Side-chain changes in a minibinder against a MarR family regulator

The target is a MarR family DNA-binding transcriptional regulator from Pseudomonadota.

Target sequence: MNNKQSSLAITLVSEILATDQLLRNKLTRILPAGMEISHFSVLTHLAYTNSEKTPAQLAKVFHVTKGAMTNTLNKLEWAGYVHIRPDWDDARRKMVAISPAGRQARDAALSAIEPIIRTLVDEKGADDIRAAIPVLREMRLKLESGE

The site runs along the target's first helix, from N3 to N25, and takes in a neighbouring patch that includes E36, S38, F62, V64 and T72. A helical minibinder of 75 residues served as the initial reference, the best design so far against which each variant was compared.

Starting binder sequence: SKAEEIEEEIEELKEARKINKEAIKIAKKELKESDDPLNKAHNKMRIKLMKILIKMIEKQIKKLEKELKKVKKKQ

All structures and binding effects described here came from computation rather than experiment. Mutations always refer to the binder.

1. A27S/K63R changed a residue in each binder helix: A27 had rested against target Q21, and K63 had hydrogen-bonded to target N3. Predicted binding was essentially unchanged, and the reference stayed. The serine bonded to Q21 while the arginine found no lasting partner, so a gain and a loss may have cancelled.

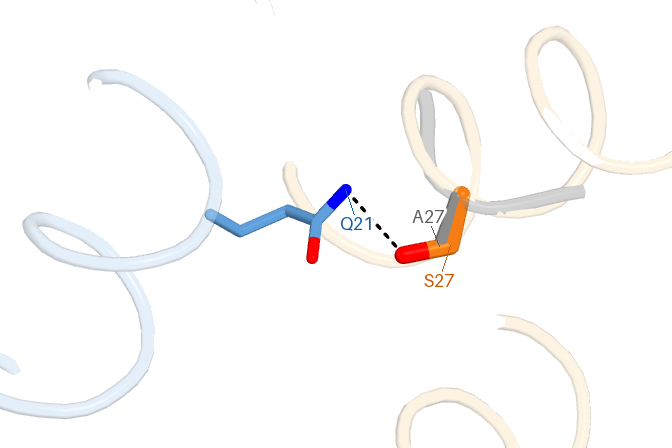
A27S beside target Q21, with the old side chain gray, the new one orange and target residues blue. These views use one predicted model apiece and draw its polar contacts as dashes; the description keeps to bonds found in a majority of the models.

2. E30R reversed the charge of a glutamate that hydrogen-bonded to target Q21 and N25. The variant ranked about level with the reference and was not kept. Arginine retained the bond to N25, a neutral amide that can partner either charge, which may explain the tolerance.

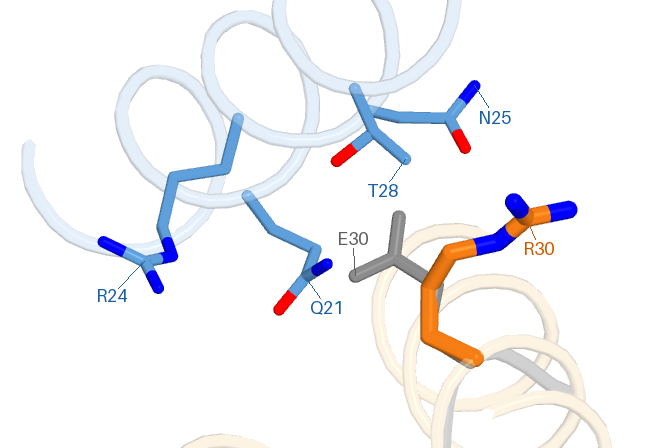
E30R with target Q21, R24, N25 and T28.

3. A23S added a hydroxyl to an alanine lying against target Q21. This variant was predicted to bind more tightly and became the reference. The serine only grazed target A18. Elsewhere, binder L38 reached target A68 and T72, and binder H42 bonded to target R24. Those contacts had also appeared in variant 1 without benefit, leaving the gain unexplained.

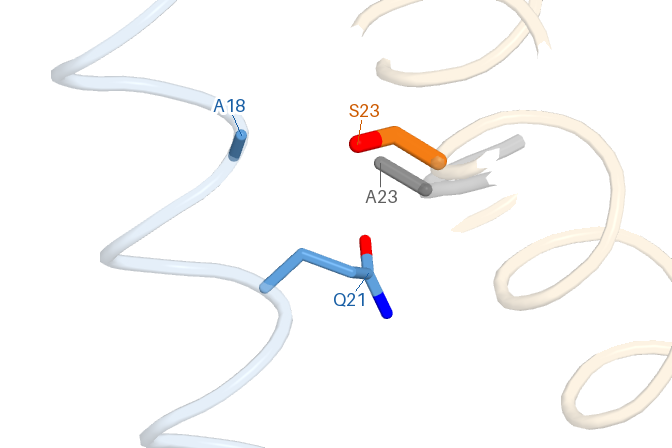
A23S with target A18 and Q21.

4. A16Q/N43F enlarged two residues that only brushed the target, A16 at target S14 and N43 at target Q21. Predicted binding was reduced, and the pair was dropped. The glutamine hydrogen-bonded to target S14 and E15, but the phenylalanine made no stable contact, and binder E30 lost its bond to target N25. Either larger side chain could have disturbed the fit.

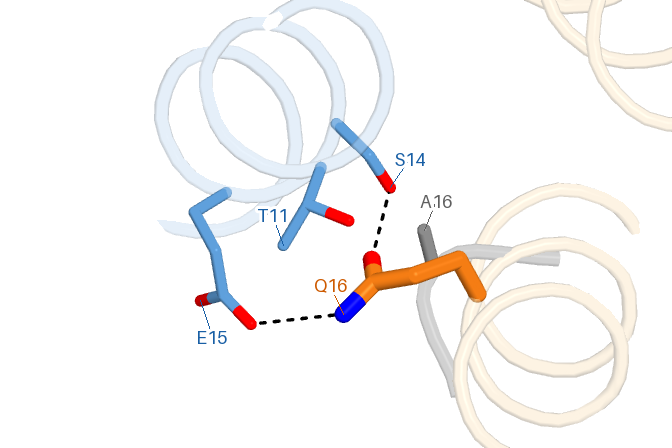
A16Q with target T11, S14 and E15.

5. L64M replaced a leucine that leaned on target N3. Predicted binding stayed much the same, so leucine remained. Methionine made the same contact, suggesting that either nonpolar side chain serves at this end of the interface.

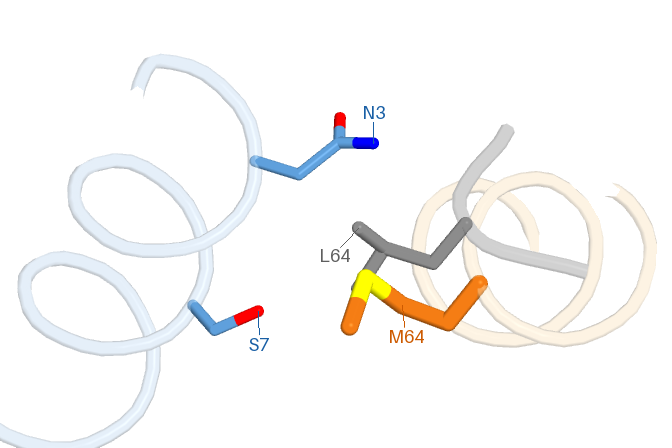
L64M with target N3 and S7.

6. N39Y put an aromatic ring in place of an asparagine that hydrogen-bonded to target E36 and the backbone of target S38. The variant was predicted to bind worse and was discarded. Tyrosine lay against target I37 without either bond, and binder H42 lost its bond to target R24. The compact amide probably fits a polar arrangement that a bulky ring cannot.

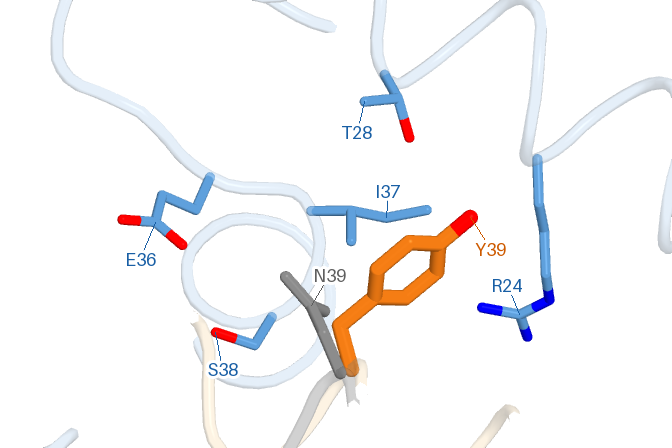
N39Y with target R24, E36, I37 and S38.

7. I19R introduced a charge where isoleucine had covered target A18. Predicted binding was weaker, and the reference stood. Arginine formed a salt bridge with target E15, but the A18 contact disappeared, as did the bond from binder E30 to target N25. Charges give up favorable contact with water when they pair, so the bridge may not have repaid those losses.

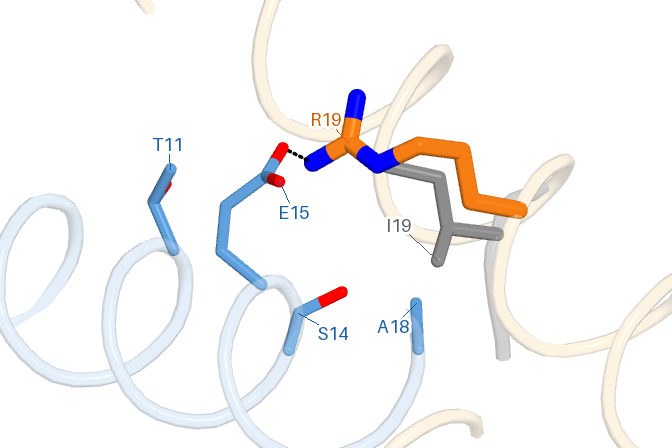
I19R with target S14, E15 and A18.

8. L38M altered a leucine nestled among target S38, V64, A68, M69 and T72. There was no clear change in predicted binding, and leucine was retained. Methionine occupied nearly the same pocket, touching target F62 instead of A68. Both side chains seemed able to fill this largely nonpolar space.

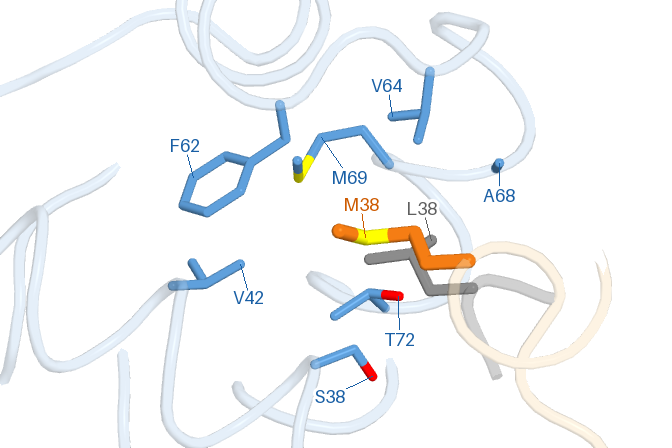
L38M among target S38, F62, V64, A68, M69 and T72.

9. E12Q removed the charge from a glutamate with no persistent target contact. The variant ranked alongside the reference and was not adopted. Glutamine also stayed clear of the target, so the charge probably mattered little.

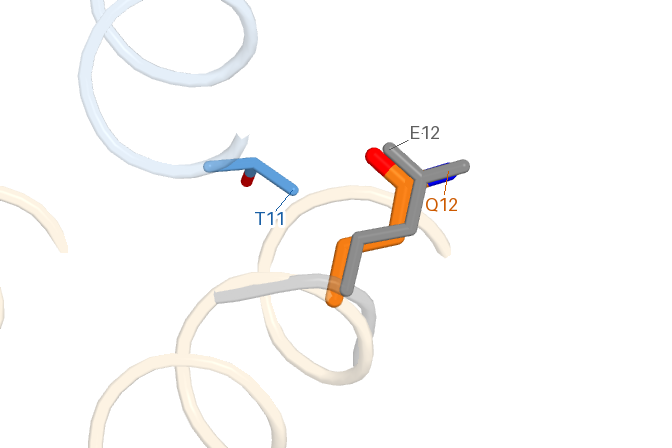
E12Q near target T11.

10. E9R/I26T changed E9, which hydrogen-bonded to target S7, and I26, which sat against target Q21. The pair ranked lower and was set aside. Arginine bonded to target S7 and T11, threonine still touched Q21, and binder Q60 lost its bond to S7. Competition for S7 or the smaller nonpolar surface of threonine might be responsible, but the mutations were not tested separately.

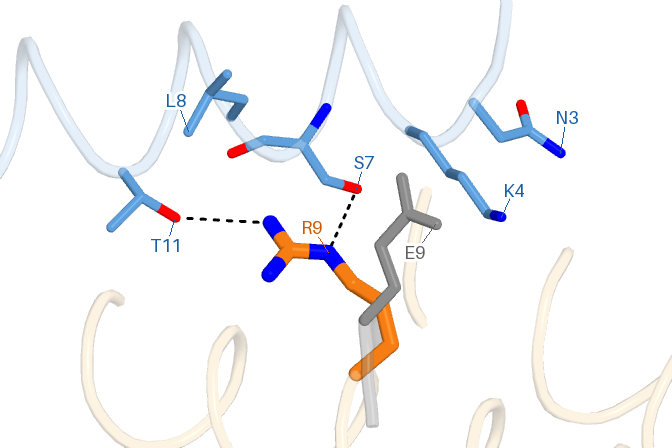
E9R with target K4, S7 and T11.

11. M56L/Q60E replaced M56, which lay on target I10, and Q60, which hydrogen-bonded to target S7 and the backbone of target N3. Predicted binding was about equal, and neither mutation was carried forward. Both new residues made only glancing contact, while binder E9 gained a bond to the backbone of target K4. The original contacts therefore appeared dispensable.

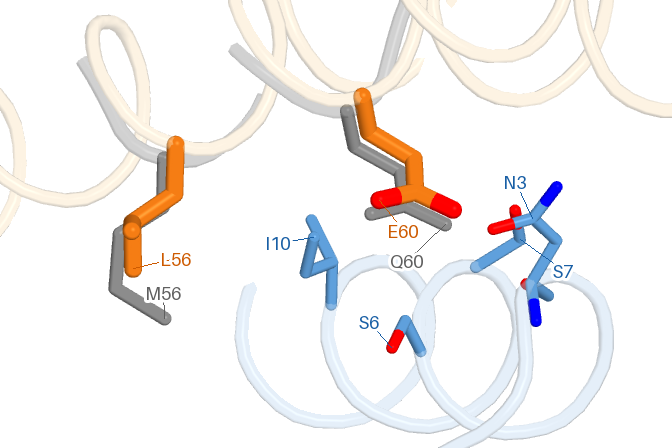
Q60E and M56L with target N3, S6, S7 and I10.

12. R46A shortened an arginine that formed a salt bridge with target D20 and hydrogen bonds with target Q21 and the backbone of target L17. Predicted binding improved, making this the new reference. Alanine scarcely reached Q21, but binder S23 and A27 now settled against that residue, and binder I26 met target L22. Removing a bulky, charged side chain may have let the helices seat better, outweighing the lost bonds.

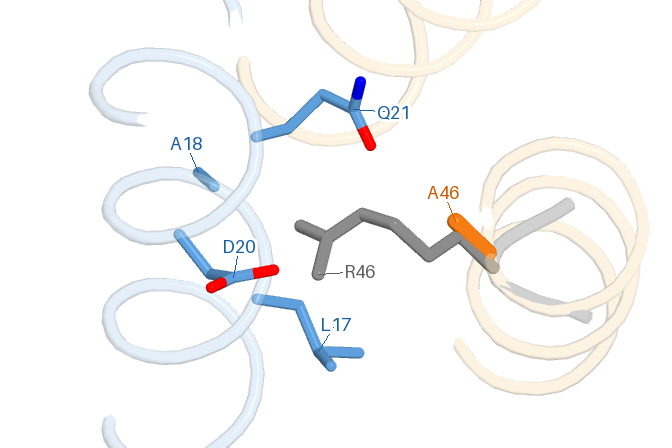
R46A with target L17, D20 and Q21.

13. E12D shortened a glutamate that still had no regular partner on the target. Predicted binding was effectively unchanged, and the reference was kept. Aspartate made no lasting contact either, consistent with a position outside the interface.

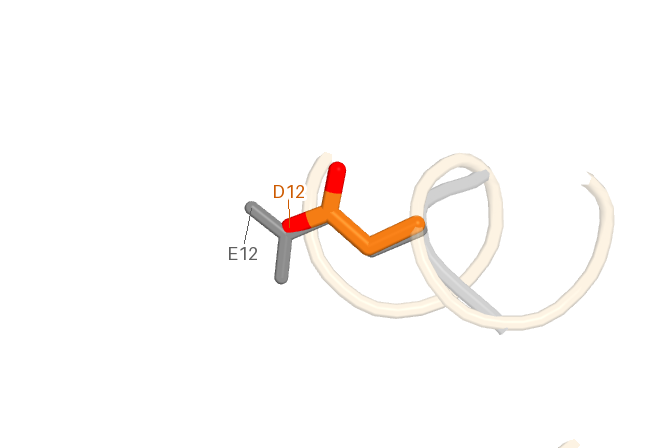
E12D, with no target residue close enough to be drawn.

14. P37G/M50H replaced P37, which touched target A68 and N71 at the start of the binder's second helix, and M50, which contacted target L17 and Q21. The pair was predicted to bind better and became the reference. Histidine stayed on L17, and the glycine backbone bonded to N71. Nearby, binder D36 gained a bond to target H39, and the backbone of binder L38 gained one to target T72. Glycine is flexible and has the backbone NH that proline lacks, which may have helped this turn fit, though neither mutation can be credited alone.

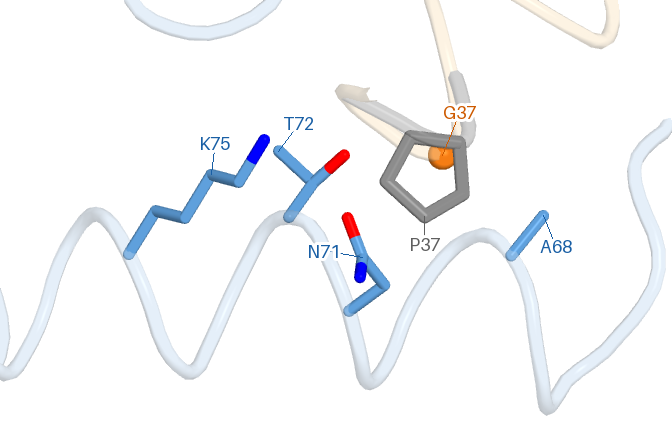
P37G with target A68, N71, T72 and K75.

15. H42Q/H50R exchanged two histidines: H42 had hydrogen-bonded to target D20 and R24, and H50 had rested on target L17. Predicted binding was far weaker, and both histidines stayed. Glutamine lost both bonds and only skimmed target F62, while arginine kept the L17 contact and bonded to its backbone. Binder I26 and E30 also lost contacts with target N25. The broken bonds at position 42 are a plausible cause, but so is a long, charged side chain near the one removed in variant 12.

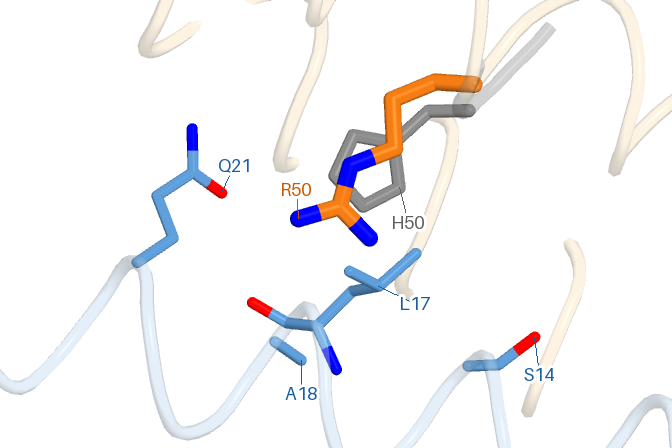
H50R with target S14, L17, A18 and Q21.

16. E9Q neutralized a glutamate that touched target K4 and hydrogen-bonded to target S7. The variant ranked about the same, leaving the reference in place. Glutamine kept the K4 contact without the S7 bond, suggesting that this bond contributed little.

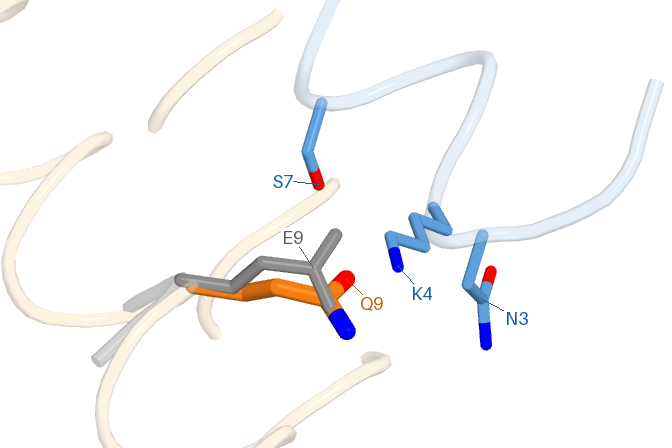
E9Q with target N3, K4 and S7.

The best design was the reference established in variant 14. It carried A23S/P37G/R46A/M50H and was predicted to bind far more tightly than the starting design, with a confidently modelled interface.

Final binder sequence: SKAEEIEEEIEELKEARKINKESIKIAKKELKESDDGLNKAHNKMAIKLHKILIKMIEKQIKKLEKELKKVKKKQ

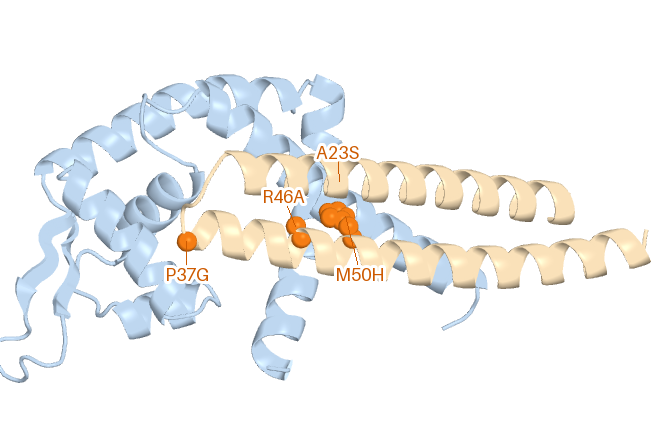
The whole final complex, with the target pale blue, the binder pale orange and the side chains that differ from the start as orange spheres.

The predictions favor a binder that fills the pocket around target F62, V64 and M69 with leucine or methionine at position 38. Beside it, they favor asparagine at 39 for bonding to target E36 and S38, and probably histidine at 42 for target D20 and R24. Along the target's first helix, the modelled interface rests on nonpolar binder residues I26, L49, L53 and I57, with E30 bonding to target N25. Small residues are preferred near target Q21, namely serine at 23 and alanine at 46, while glycine at 37 and histidine at 50 are supported only as a pair.

Binder positions 12 and 64 tolerated conservative changes. The predictions argue against tyrosine at 39, arginine at 19 or 46, and the combinations A16Q/N43F, E9R/I26T and especially H42Q/H50R. On this target, an extra salt bridge or hydrogen bond was no guarantee of stronger predicted binding, and the fit of the surrounding residues appeared to matter more.